A nanobody against a Niastella caeni protein

The surface this nanobody covers is a patch of strands and adjoining loops, where aromatic side chains lie among acidic and amide groups. It belongs to the Fibrobacter succinogenes major paralogous domain-containing protein from Niastella caeni. All structures and binding effects described here come from computed models of the complex, not from measurement.

Target sequence: MLHSNKQAYQLRLLKLLTFIVLGSYCLTACGQNKGAKSNSGDNELTGITMGTQVWAATNLDVVTFRNGDPIPEVKSNEEWEKAGKEGKPAWCYYENDAAKGKTYGRMYNWHAVNDARGLAPKGWHVPSNEEWIALENHVGVPVAGLRLKCDKGWMANGNGENFNNFCIPAGGYRDRNGRFHGASEFIYISGTTEEKDQKTNKLFIWGRGIQFENKDMMRCGLDKEFGLYVRCIKDSL

Starting nanobody: QVQLVESGGALVQPGGSLRLSCAASGFTVSEYNMRWYRQAPGKEREWVAGMSYTGDTPSYEDSVKGRFTISRDDARNTVYLQMNSLKPEDTAVYYCNVVSENYYWGQGTQVTVSS

Numbering runs sequentially along each chain and follows no antibody scheme. At the start, the binder's Arg35 forms salt bridges with target Glu185 and Glu213. CDR2 lies along the target stretch from Asn214 to Met218, and CDR3 reaches target Tyr173, Phe186 and Tyr188. Each candidate makes one swap in the best design so far and is compared with that design.

The first candidate, p.Tyr103Phe, removes a hydroxyl in CDR3. Binder Tyr103 rests against target Tyr173, His181, Gly182 and Phe186, and hydrogen-bonds to Glu185 and, through its backbone, to Tyr173. The candidate ranks worse. No reliable pose emerges, but since the ring is kept, the result suggests that the hydroxyl's bond to Glu185 matters.

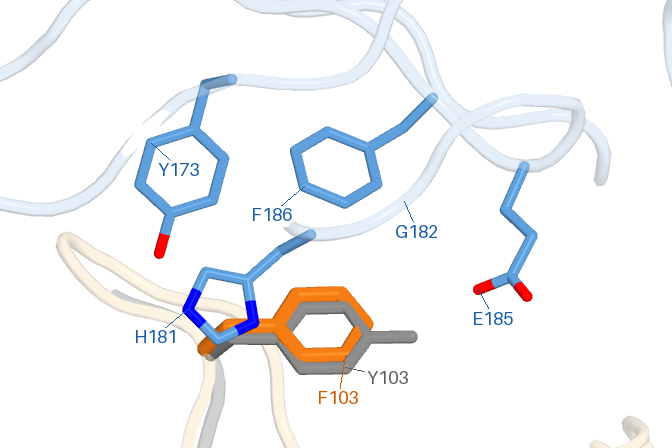
The p.Tyr103Phe swap, with the old side chain in gray, the new one in orange, and target Tyr173, His181, Gly182, Glu185 and Phe186 in blue. In every panel, a dashed line is a polar contact in that particular model; the text goes by what most predictions agree on, which may be fewer bonds.

In CDR2, p.Asp56Gly removes a side chain that only grazes target Glu213. The swap is predicted to be tolerated, with no real change in rank, and is not kept. Gly56 has no consistent partner, and the aspartate probably contributes little.

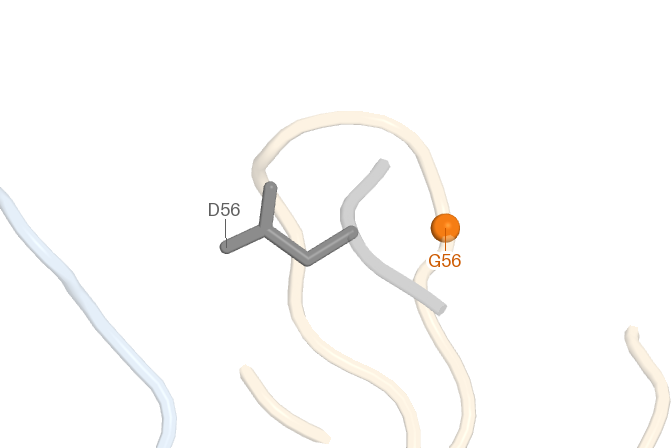
The p.Asp56Gly swap, with the old binder laid onto the new pose and no target residue close enough to draw.

The swap p.Glu101Val replaces a CDR3 glutamate that lies against target Met1 and hydrogen-bonds to its backbone. The predicted effect is neutral, so glutamate stays. In a shifted pose, Val101 meets target Phe226 and its backbone bonds to target Tyr188, while binder Asn33 loses its packing against target Gln211. The gains and losses may roughly cancel.

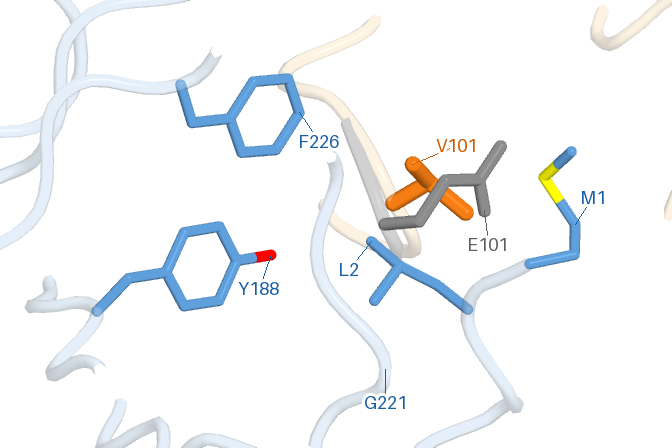
The p.Glu101Val swap with target Met1, Leu2, Tyr188, Gly221 and Phe226.

With p.Tyr103Glu, an acid replaces the ring that sits among the target's aromatic residues and bonds to its Glu185. This candidate comes out far behind in the prediction. Its placement is uncertain, but a plausible reason is that it gives up the ring's packing while bringing a negative charge toward Glu185.

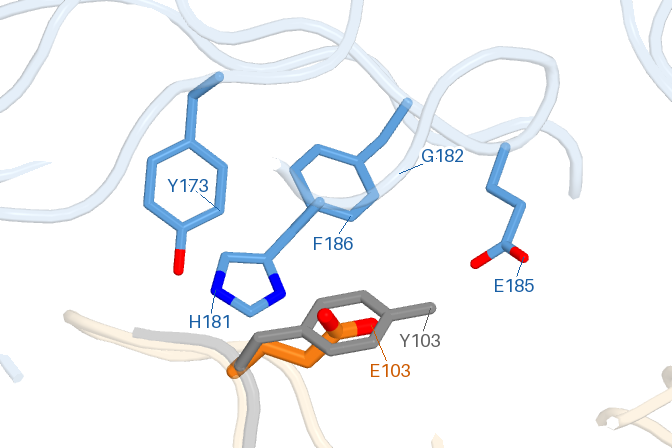
The p.Tyr103Glu variant laid onto the earlier design's pose, with target Tyr173, His181, Gly182, Glu185 and Phe186.

The CDR2 swap p.Tyr53Glu changes a tyrosine that lies across target Asn214, Asp216 and Met218 and hydrogen-bonds to Asp216. The predicted effect is negative. The model gives no dependable pose, so repulsion between the new carboxylate and Asp216 is only an inference.

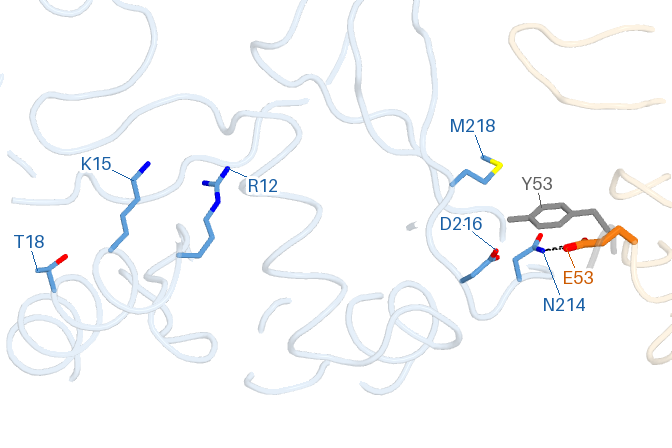
The p.Tyr53Glu swap with target Arg12, Lys15, Thr18, Asn214, Asp216 and Met218.

At the same position, p.Tyr53Leu puts a purely hydrophobic side chain where tyrosine touches target Asn214, Asp216 and Met218. It ranks worse, leaving the starting design in place. The new contacts cannot be trusted, but leucine's side chain has no hydrogen bond to offer Asp216, which suggests that nonpolar bulk alone is not enough.

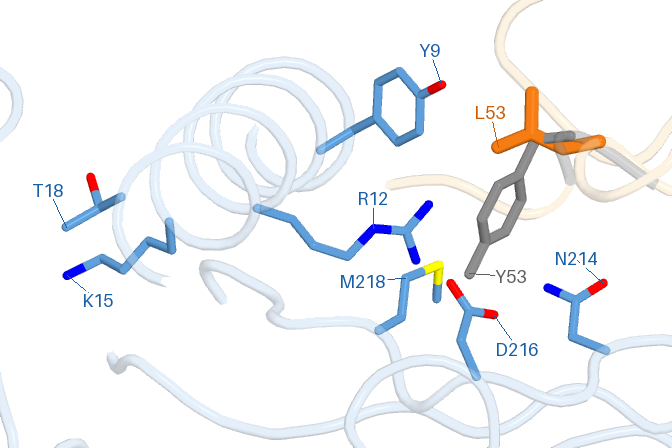
The p.Tyr53Leu swap with target Tyr9, Arg12, Lys15, Thr18, Asn214, Asp216 and Met218.

In CDR3, p.Ser100Asn alters a residue whose backbone hydrogen-bonds to target Tyr188. The candidate ranks better and becomes the best design so far. Asn100 itself only brushes target Leu2, but the pose moves. Binder Glu101 takes over the backbone bond to Tyr188 and also bonds to the backbone of target Asp223. Binder Tyr53 gains contact with target Asn5, while binder Asn33 loses its packing against target Gln211. The benefit seems to be indirect, arising from how the loop settles.

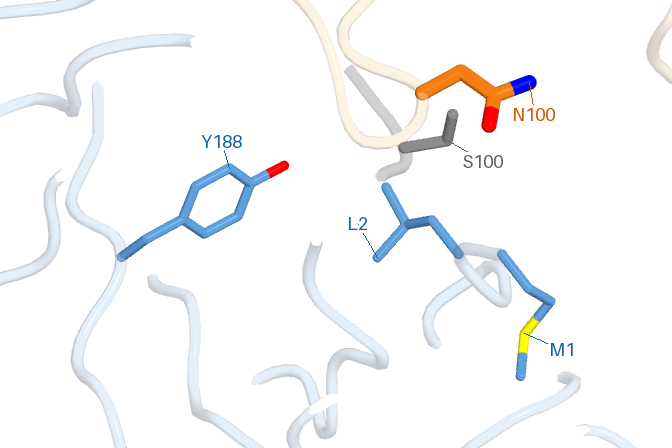
The p.Ser100Asn swap with target Met1, Leu2 and Tyr188.

On this new background, p.Tyr103Ser shortens the residue that covers target His181, Gly182 and Phe186 and bonds to Tyr173 and Glu185. The swap is predicted to be severely damaging. No trustworthy pose is found. Serine keeps a hydroxyl, but is probably too short to reach Glu185 or fill the ring's space.

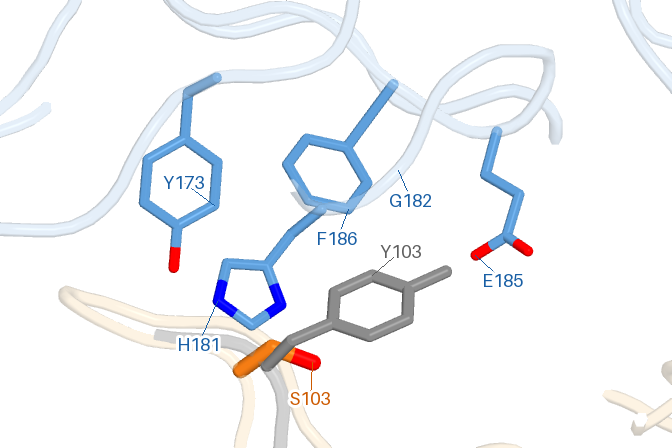
The p.Tyr103Ser swap with target Tyr173, His181, Gly182, Glu185 and Phe186.

Next, p.Tyr53His substitutes a smaller ring for a tyrosine that now hydrogen-bonds to target Asn5 and Asp216 and also leans on Lys6 and Asn214. It comes out behind in the prediction. His53 bonds to target Asn214 and Asp216 but lacks the tyrosine's packing. Binder Ser52 also loses its bond to Asn214, and binder Tyr103 its contact with target Gly182. The histidine's polar contacts apparently do not make up for these losses.

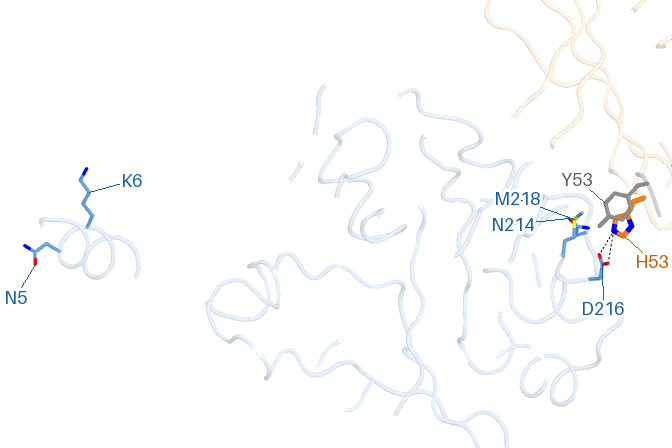
The p.Tyr53His swap with target Asn5, Lys6, Asn214, Asp216 and Met218.

The candidate p.Tyr53Arg places a long, positively charged side chain where tyrosine meets target Asn5, Lys6, Asn214 and Asp216. The predicted effect is positive, and the swap is carried forward alongside Asn100. Arg53 forms a salt bridge with target Asp216 and lies against Met218, while binder Thr54 gains a hydrogen bond to target Asn214. Arginine likely suits this spot because it combines a complementary charge with packing, which none of the other replacements appears to do.

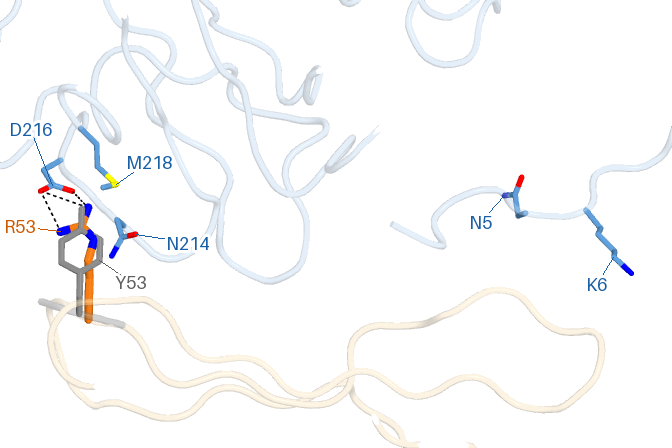
The p.Tyr53Arg swap with target Asn5, Lys6, Asn214, Asp216 and Met218.

With Arg53 present, p.Tyr103Ser comes up again. Here the tyrosine contacts target Tyr173, His181, Gly182 and Phe186 and hydrogen-bonds to Glu185. The candidate ranks far worse. This time the pose can be read: Ser103 keeps the backbone bond to Tyr173 and touches His181, but the remaining packing and the Glu185 bond are gone. That points to the tyrosine side chain as the source of this position's value.

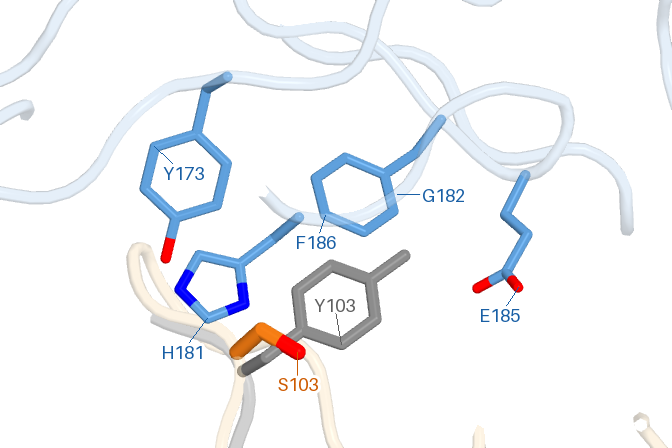
The p.Tyr103Ser swap in the Arg53 design, with target Tyr173, His181, Gly182, Glu185 and Phe186.

The neighboring swap p.Asn102Gly removes a side chain from a residue that hydrogen-bonds to target Tyr173 and rests on Phe226. It is predicted to be advantageous and joins the best design so far. The binder shifts, and the Gly102 backbone bonds to target Tyr188. Binder Val99 now reaches target Gln211, and binder Glu101 settles against target Cys220 and bonds to the backbone of Gly221. Glu101 also leaves target Phe226 and Asp223, giving up a hydrogen bond but escaping a nearby like charge. Glycine's flexibility may be what allows this arrangement.

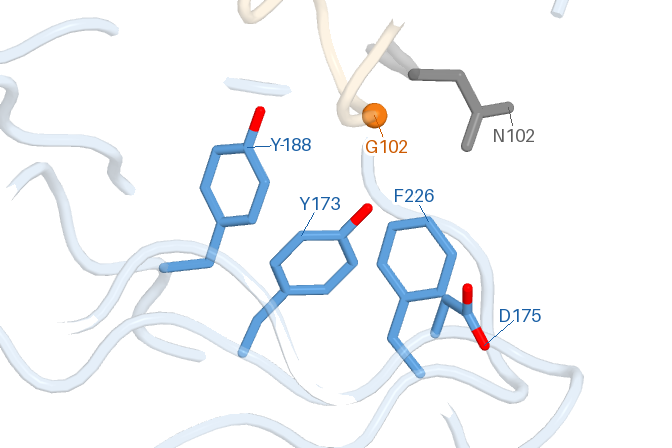
The p.Asn102Gly swap with target Tyr173, Asp175, Tyr188 and Phe226.

In CDR1, p.Tyr32Thr changes a residue that touches target His3 in the starting design but has no stable contact by this stage. The candidate comes out about level in the prediction and is not adopted. Thr32 finds no lasting partner either, so the position appears peripheral in this pose.

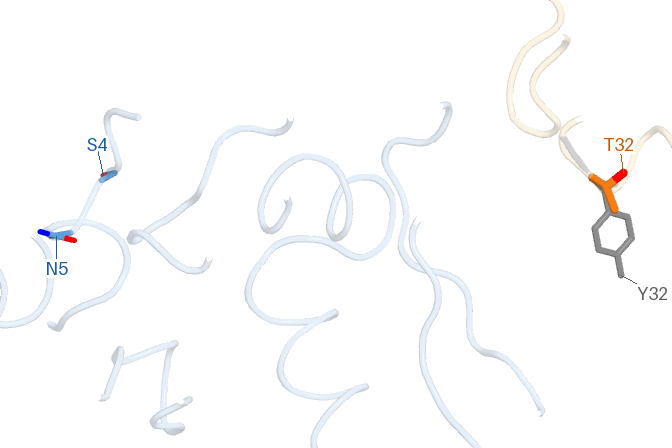
The p.Tyr32Thr swap with target Ser4 and Asn5.

The swap p.Asn100Leu exchanges an amide in only glancing contact with target Tyr188 for a hydrophobic group of similar size. The predicted effect is strongly negative, and asparagine stays. The Leu100 backbone bonds to Tyr188 and binder Tyr103 regains target Gly182, but binder Glu101 loses its hold on target Cys220 and Gly221. Position 100 again seems to act through its neighbor, though the contacts do not fully explain so large a drop.

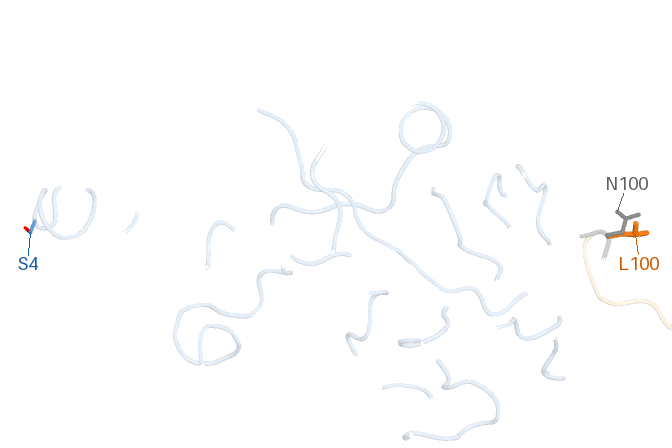
The p.Asn100Leu swap with target Ser4.

The best design overall is p.Tyr53Arg/p.Ser100Asn/p.Asn102Gly. It ranks far better than the start, and its interface is predicted with confidence.

Final nanobody: QVQLVESGGALVQPGGSLRLSCAASGFTVSEYNMRWYRQAPGKEREWVAGMSRTGDTPSYEDSVKGRFTISRDDARNTVYLQMNSLKPEDTAVYYCNVVNEGYYWGQGTQVTVSS

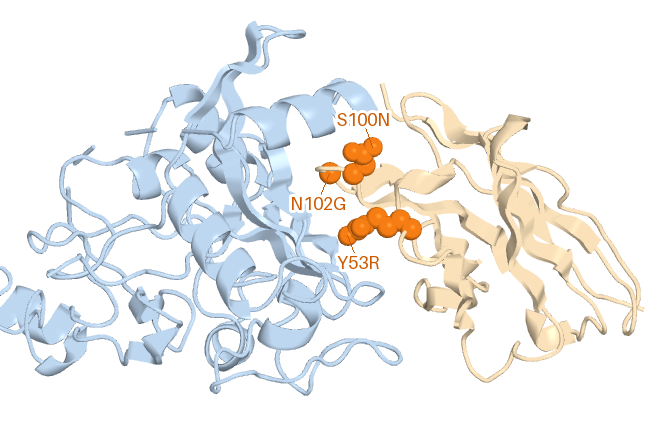
The whole final complex, with the target in pale blue, the binder in pale orange and the side chains that differ from the start as orange spheres.

Against this target, the predictions favor a tyrosine at binder position 103, with its ring against target Tyr173, His181 and Phe186 and its hydroxyl available to Glu185. At position 53 they favor arginine, which pairs with target Asp216 and covers Met218. In CDR3 they prefer asparagine at 100 and glycine at 102, apparently because these let the loop's backbone engage target Tyr188 and bring binder Glu101 to target Cys220 and Gly221.

The modelled interface also rests on binder residues that are never swapped, so their importance is read from contacts alone. Arg35 supplies a positive charge for target Glu185 and Glu213, and Tyr37 bonds to Glu185. The polar Asn33, Ser52 and Thr54 converge on target Asn214, while Trp47 covers target Met155 and Phe212, and Val99 meets target Phe186 and Gln211.

Binder positions 32 and 56 each tolerate the smaller residue tried, and 101 accepts valine in the starting design. The predictions argue against losing either the ring or the hydroxyl at 103, against glutamate, leucine or histidine at 53, and against leucine at 100.